The starting design is a nanobody modelled against a DAGKc domain-containing protein from a Bacteroidales bacterium, where it sits across a helix, a neighbouring strand and the N-terminal loop.

Target: MEKPGTFPEWCAIFNPNAGNCKGSKDRDRISDVLGRNGIRFTSLTTTGRGQAKEFTREILAKGYRKIISIGGDGTLHEIINGVFTQDHCLPKEVTIGLVPVGTGNDWGRMFGIPLVYEGAAGVIREGKKLIQ

Starting nanobody: QVQLVESGGGLVQAGGSLRLSCAASRSIISGYVVGWYRQAPGKQRELVADILLSGGALYADSVKGRFTIARDNAKNTAYLQMNSLKPEDTAVYYCNAGKYYDPSDQLWGQGTQVTVSS

Here is the predicted structure of the unmutated complex.
Amino acid sequence: MEKPGTFPEWCAIFNPNAGNCKGSKDRDRISDVLGRNGIRFTSLTTTGRGQAKEFTREILAKGYRKIISIGGDGTLHEIINGVFTQDHCLPKEVTIGLVPVGTGNDWGRMFGIPLVYEGAAGVIREGKKLIQ
Amino acid sequence: QVQLVESGGGLVQAGGSLRLSCAASRSIISGYVVGWYRQAPGKQRELVADILLSGGALYADSVKGRFTIARDNAKNTAYLQMNSLKPEDTAVYYCNAGKYYDPSDQLWGQGTQVTVSS
Repeated sequence: MEKPGTFPEWCAIFNPNAGNCKGSKDRDRISDVLGRNGIRFTSLTTTGRGQAKEFTREILAKGYRKIISIGGDGTLHEIINGVFTQDHCLPKEVTIGLVPVGTGNDWGRMFGIPLVYEGAAGVIREGKKLIQ
Repeated sequence: QVQLVESGGGLVQAGGSLRLSCAASRSIISGYVVGWYRQAPGKQRELVADILLSGGALYADSVKGRFTIARDNAKNTAYLQMNSLKPEDTAVYYCNAGKYYDPSDQLWGQGTQVTVSS
């Protein structure tokens, strides 16, 4: 019996409302930055609280083991909870990459939003400082 | 026995639109993870879009913003709306339905050809 077709290594969970809707405004830019860094991914977009947890449980059941959190601390928290409340894999098998959105106006102003996304993509590409 | 039948493929110029339909012979669309995969000649079959049990729509990055997957449970049909088509989208498109990770419980359609000319 053959598996379904191939799918990208990563699944990104986007919160479009992160950082006063900066997630929605920056979606295409973030996707472009990830793509330019050779990161292939599918994506899911949340529409309410608790969805990132539920999505995480479903994509782990589907076979994903690498998740990109695109949002704020709340999104990351839900993803982590999803990993620890399912039984398709051990939490240590899951890798979480971070693309922070809405990391405070001062931090974004000081470093520029595009540099934050390029930095995050570089960390994901190199596999360093990822949450497991 | 459940069958999946794709329709809506064809020849279209770059920039055009097509809507693919996947009709199930029984009322199962609501209980399955339904997806669209595509295969170009000489390439592996690849995921294009899934609609999860929770209703979440999952897209390959290469089609995000251009393609939309939807499910109509009353009609036992899933749709893939394809806008801003590119020659790179040329492939046979397959509908797939499955319940979680059980490779023996996967349903596939026969496929529908989409050809995007420049």

All structures and binding effects described here are computed predictions, not laboratory measurements. Residues are numbered sequentially along each chain, not by an antibody scheme.

The binder's CDR2 meets the helix: its Asp50 forms a salt bridge with target Lys62, its Leu53 and Ser54 hydrogen-bond to target Glu58, and its Leu52 rests against target Leu44 and Glu58. Along the strand, binder Leu58 covers target Thr42 and Leu44. Framework residues Arg45 and Leu47 pair with the backbone of target Thr6, while the CDR3 tyrosines lie near the end of the helix.

## Variant 1: position 59

Q: What does Tyr59→Leu, in the binder's CDR2, do to the starting design?

A: The variant outperforms it in silico and becomes the current lead. Both tyrosine and leucine make a main-chain hydrogen bond with target Ser43, which needs no aromatic ring. Next door, binder Leu58 gains contact with target Lys62, so the benefit may come from a small adjustment in packing.

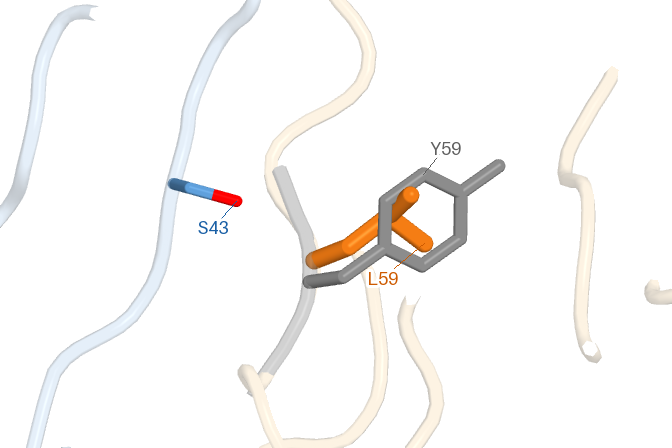
Tyr59→Leu beside target Ser43, with the old side chain in gray, the new one in orange and the target in blue. The close-ups each come from a single predicted structure, whose polar contacts are dashed; the discussion ignores those that don't recur across predictions.

## Variant 2: positions 56, 100 and 105

Q: How does Gly56→Tyr/Tyr100→Ile/Asp105→Val fare?

A: It underperforms the current lead in silico by a wide margin, and no reliable complex emerges. In the lead, binder Gly56 grazes target Leu44 and Phe55, and Asp105 of CDR3 has no lasting contact. Binder Tyr100 hydrogen-bonds to target Glu58 and leans on Ala61 and Lys62 of the same helix. Isoleucine cannot supply that side-chain bond, and a ring at 56 may crowd the interface, but these effects cannot be separated.

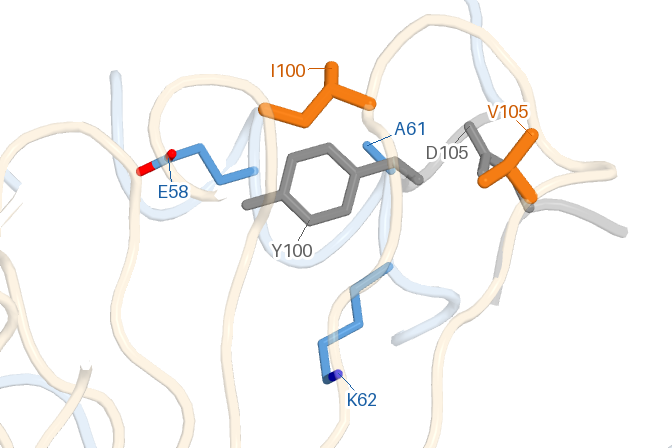
Tyr100→Ile and Asp105→Val laid onto the lead's pose, with target Glu58, Ala61 and Lys62.

## Variant 3: positions 52 and 54

Q: What follows from Leu52→His/Ser54→Arg in CDR2?

A: The pair heavily underperforms in silico, leaving the binder's placement uncertain. Histidine puts a polar ring where leucine meets target Leu44 and Glu58. Arginine could complement that glutamate's charge, but it replaces a small serine that bonds to it through both backbone and hydroxyl. Either change could be responsible.

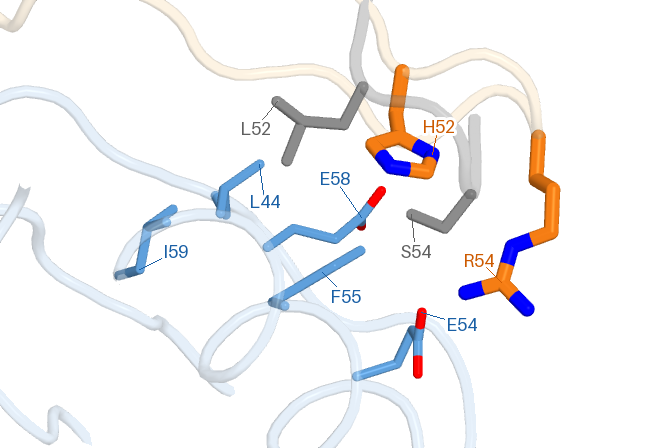
Leu52→His/Ser54→Arg superimposed on the lead's pose, near target Leu44, Glu54 and Glu58.

## Variant 4: position 56

Q: What is the effect of Gly56→Ser alone?

A: In silico it underperforms severely, with no dependable pose. The glycine only brushes target Leu44 and Phe55, so lost contacts explain little. This CDR2 turn may need a backbone shape that glycine adopts easily, or may lack room for a side chain.

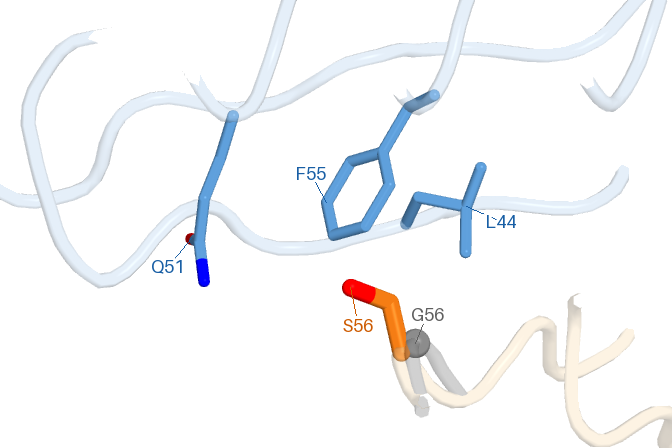
Gly56→Ser laid onto the lead's pose, with target Leu44, Gln51 and Phe55.

## Variant 5: position 52

Q: How does Leu52→Phe compare with the current lead?

A: It greatly underperforms in silico. Phenylalanine keeps the hydrophobic character of the leucine lying against target Leu44 and Glu58, yet the complex is no longer predicted with confidence. The larger, flatter ring presumably fits poorly with the loop as it stands.

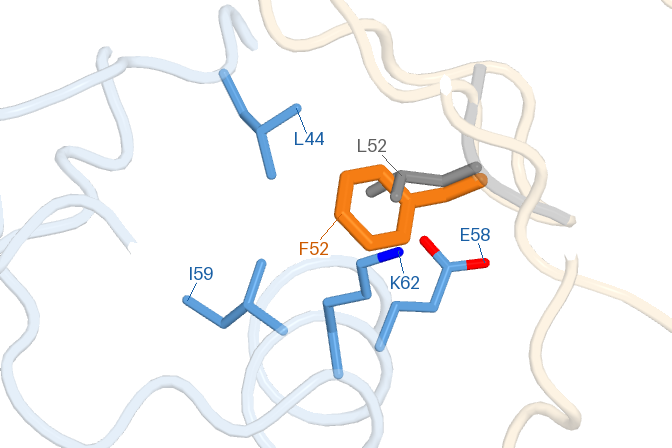
Leu52→Phe among target Leu44, Glu58, Ile59 and Lys62.

## Variant 6: position 52

Q: And Leu52→His on its own?

A: This variant also falls far short, underperforming in silico without a settled pose. A polar imidazole is probably a poor replacement for leucine beside hydrophobic target Leu44. This substitution would suffice to account for variant 3, which leaves the effect of Ser54→Arg unknown.

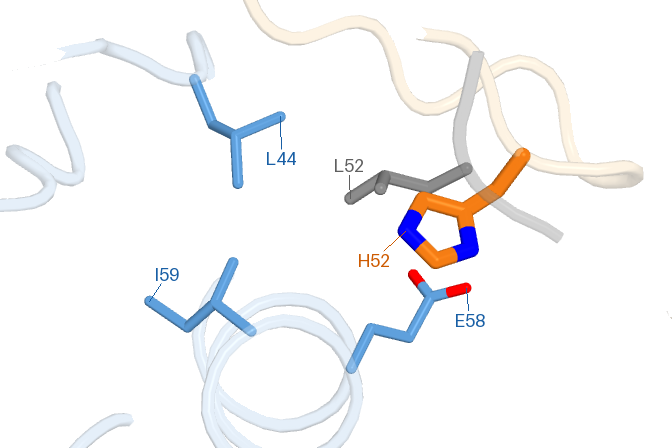
Leu52→His placed on the lead's pose, beside target Leu44, Glu58 and Ile59.

## Variant 7: positions 54, 101 and 103

Q: What happens with Ser54→Glu/Tyr101→Phe/Pro103→Glu?

A: The combination underperforms drastically in silico and yields no trustworthy complex. Glutamate at 54 replaces a hydrogen-bond donor to target Glu58 with a like charge, a plausible source of repulsion. In CDR3, Tyr101, which touches target Ala61 and His88 in the lead, loses its hydroxyl, and Pro103, against target Met1, loses its rigid ring. These changes may contribute too.

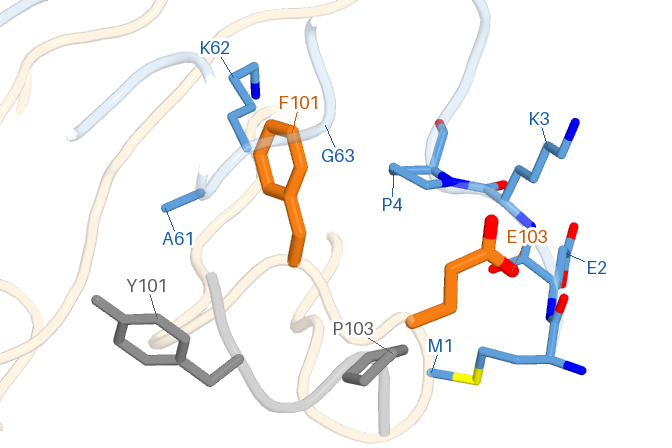
Tyr101→Phe and Pro103→Glu overlaid on the lead's pose, with target Met1 to Pro4 and Ala61 to Gly63.

## Variant 8: positions 52, 53 and 100

Q: Where does Leu52→Lys/Leu53→Arg/Tyr100→Ile land?

A: It underperforms the current lead by a long way in silico, and its pose is unresolved. Positive charges near target Glu58 might seem complementary, but lysine at 52 would also sit against hydrophobic target Leu44. Binder Tyr100 again loses its hydrogen-bonding side chain. No single cause is isolated.

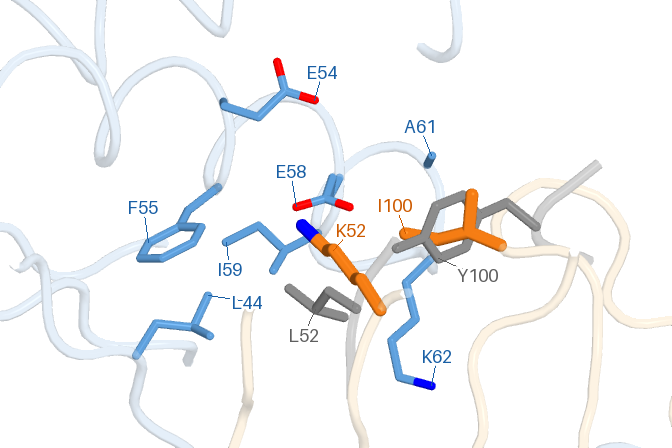
Tyr100→Ile and Leu52→Lys laid onto the lead's pose, near target Leu44, Glu58, Ala61 and Lys62.

## Variant 9: position 53

Q: What does Leu53→Thr do in CDR2?

A: It underperforms in silico. Threonine keeps the backbone hydrogen bond to target Glu58 and adds one from its side chain, so the contacts do not explain the loss. One possibility is that the new bond fails to repay the cost of stripping water from both partners.

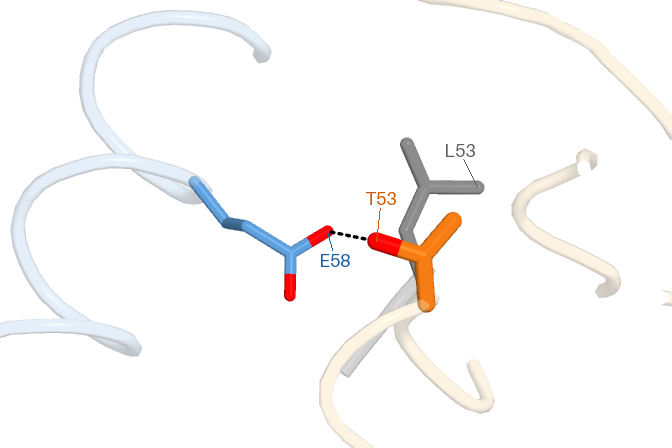
Leu53→Thr next to target Glu58.

## Variant 10: positions 59 and 100

Q: How does the binder respond to Leu59→His/Tyr100→Lys?

A: It underperforms sharply in silico. Histidine preserves the main-chain bond to target Ser43, but lysine retains none of the tyrosine's contacts with target Glu58, Ala61 and Lys62. Packing also lapses between binder Gln44, Leu58 and Tyr101 and target Thr6, Lys62 and His88, respectively. A positive charge near target Lys62 may be unfavorable, though the histidine could share the blame.

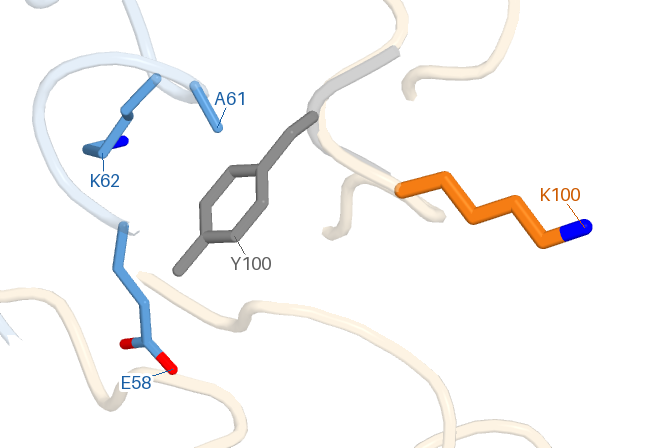
Tyr100→Lys with target Glu58, Ala61 and Lys62.

## Variant 11: positions 52, 53 and 57

Q: What comes of Leu52→Phe/Leu53→Ile/Ala57→Leu?

A: This variant outperforms in silico, and all three substitutions join Leu59 in the current lead. Binder Phe52 keeps contact with target Leu44 and Glu58 and extends to target Ile59 and Lys62. Binder Ile53 loses the backbone bond to that glutamate, while Leu57, like the alanine, only skims the target strand. Elsewhere, framework Tyr37 gains a hydrogen bond to target Lys62, and CDR3 gives up some helix packing.

Phenylalanine alone does very poorly in variant 5, so its effect depends on its neighbours. Ile53, Leu57 or both may reshape the loop enough to seat the ring.

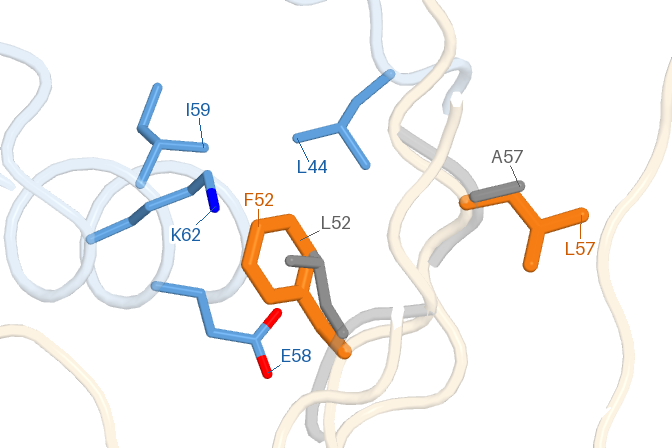
Leu52→Phe and Ala57→Leu with target Leu44, Glu58, Ile59 and Lys62.

## Variant 12: positions 59 and 100

Q: How does Leu59→Thr/Tyr100→Ser compare?

A: It roughly matches the current lead in silico and is not carried forward. Threonine maintains the backbone bond to target Ser43. Serine drops the tyrosine's contacts with target Glu58 and Ala61, but binder Tyr101 now settles against target Ala61 and Lys62, possibly compensating. Tyr100 thus appears dispensable in this setting.

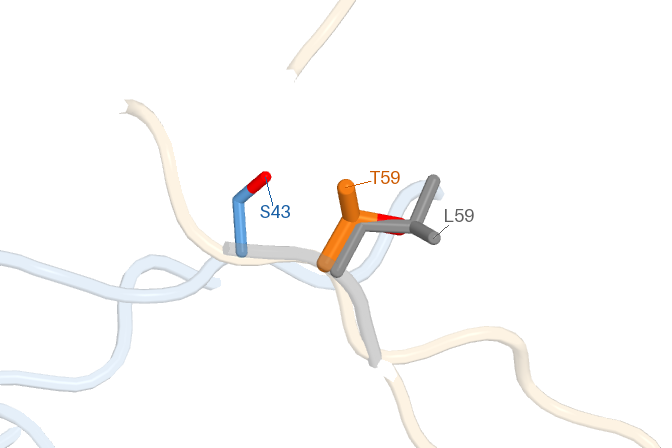
Leu59→Thr beside target Ser43.

## Variant 13: positions 50 and 57

Q: What is the outcome of Asp50→Glu/Leu57→Tyr?

A: It strongly underperforms in silico, with no convincing placement on the target. Glutamate keeps the charge that pairs with target Lys62, but its extra length may spoil the salt bridge's geometry. Tyrosine adds bulk where leucine lightly touches target Ser43 and Leu44, and could equally be the cause.

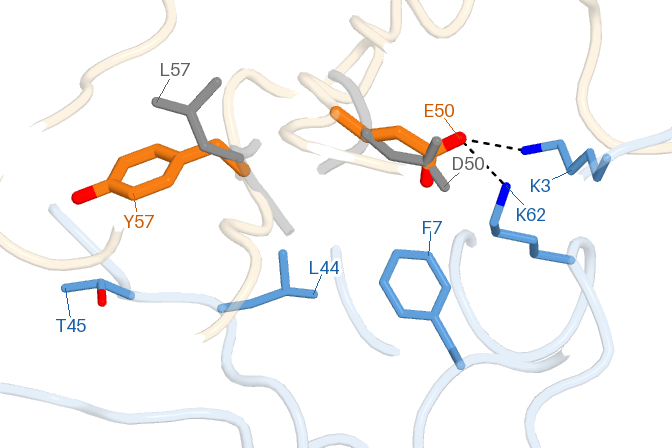
Asp50→Glu/Leu57→Tyr with target Phe7, Leu44, Thr45 and Lys62.

## Variant 14: positions 52, 58 and 101

Q: How does Phe52→Trp/Leu58→Ser/Tyr101→Ile perform?

A: In silico it underperforms by a large margin, and no clear pose forms. Tryptophan may be too big for the phenylalanine's site between helix and strand. Serine removes most of a hydrophobic side chain that spans target Thr42 to Leu44, Lys62 and Tyr64. Binder Tyr101 scarcely reaches target Ala61, making its replacement a less obvious suspect.

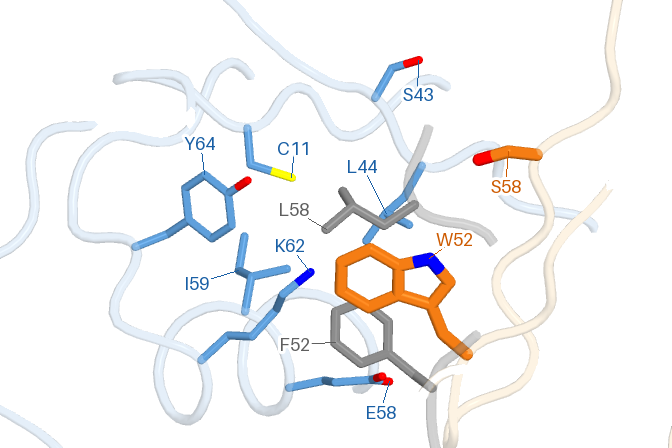
Phe52→Trp and Leu58→Ser near target Leu44, Ile59, Lys62 and Tyr64.

## Variant 15: positions 56, 57 and 58

Q: What about Gly56→Ile/Leu57→Asn/Leu58→Asp, consecutive substitutions in CDR2?

A: Together they severely underperform in silico, giving no reliable complex. All three original residues lie by target Leu44, although only binder Leu58 packs firmly. Aspartate would bring a charge to that hydrophobic surface. The glycine's loss may matter as well, since even serine there is costly in variant 4.

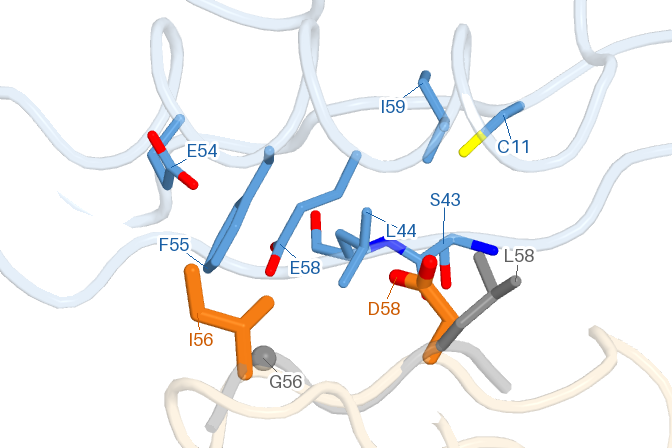
Leu58→Asp and Gly56→Ile superimposed on the lead's pose, near target Ser43, Leu44 and Phe55.

## Variant 16: positions 58 and 98

Q: What results from Leu58→Val/Gly98→Phe?

A: The pair outperforms the current lead in silico and is kept. In CDR3, Gly98 has no stable contact, whereas phenylalanine lies against target Ala61 and Lys62. Valine covers less than leucine but still meets target Thr42 and Leu44. Binder Ile53 recovers the backbone bond to target Glu58, while binder Leu59 loses its bond to target Ser43. The added helix packing plausibly outweighs the losses along the strand, though neither substitution is tested alone.

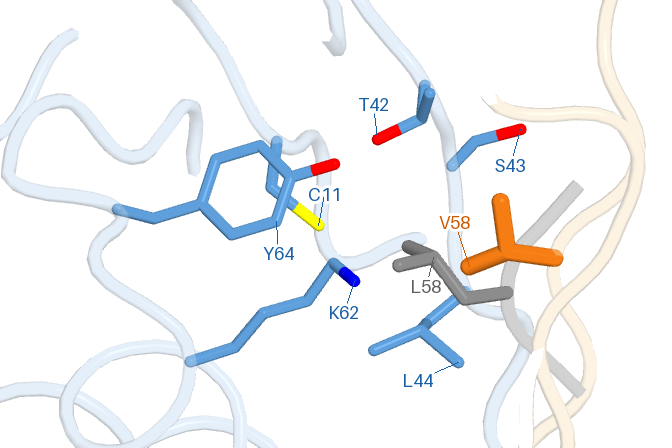
Leu58→Val with target Thr42, Leu44, Lys62 and Tyr64.

## What the target wants

The best design is variant 16, which far outperforms the start in silico and has a confidently predicted interface. It carries Leu52→Phe/Leu53→Ile/Ala57→Leu/Leu58→Val/Tyr59→Leu/Gly98→Phe.

Final nanobody: QVQLVESGGGLVQAGGSLRLSCAASRSIISGYVVGWYRQAPGKQRELVADIFISGGLVLADSVKGRFTIARDNAKNTAYLQMNSLKPEDTAVYYCNAFKYYDPSDQLWGQGTQVTVSS

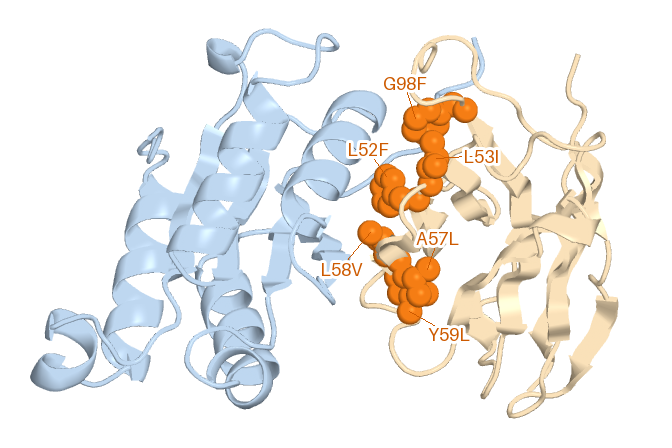
The final complex, with the target in pale blue, the binder in pale orange and side chains that differ from the start as orange spheres.

The predictions favor a binder that meets the helix's charges with well-placed polar groups: Asp50 and Tyr37 for target Lys62, and Ser54 with the backbone of residue 53 for target Glu58. Around these they favor hydrophobic packing, with leucine or valine at 58 over target Leu44, and leucine at 52 or, alongside Ile53 and Leu57, phenylalanine. In the best model, binder Phe98, Tyr100 and Pro103 surround target Ala61, while framework Arg45 and Leu47 hold the N-terminal loop through backbone bonds.

The predictions disfavor replacing binder Gly56, or putting histidine at 52 or threonine at 53. On weaker evidence from combined substitutions, they also argue against charges at 52, 54, 58 or 100, a longer acid at 50, and tryptophan at 52 with serine at 58. Above all, they favor choosing CDR2 side chains together, since the fit of one can depend on its neighbours.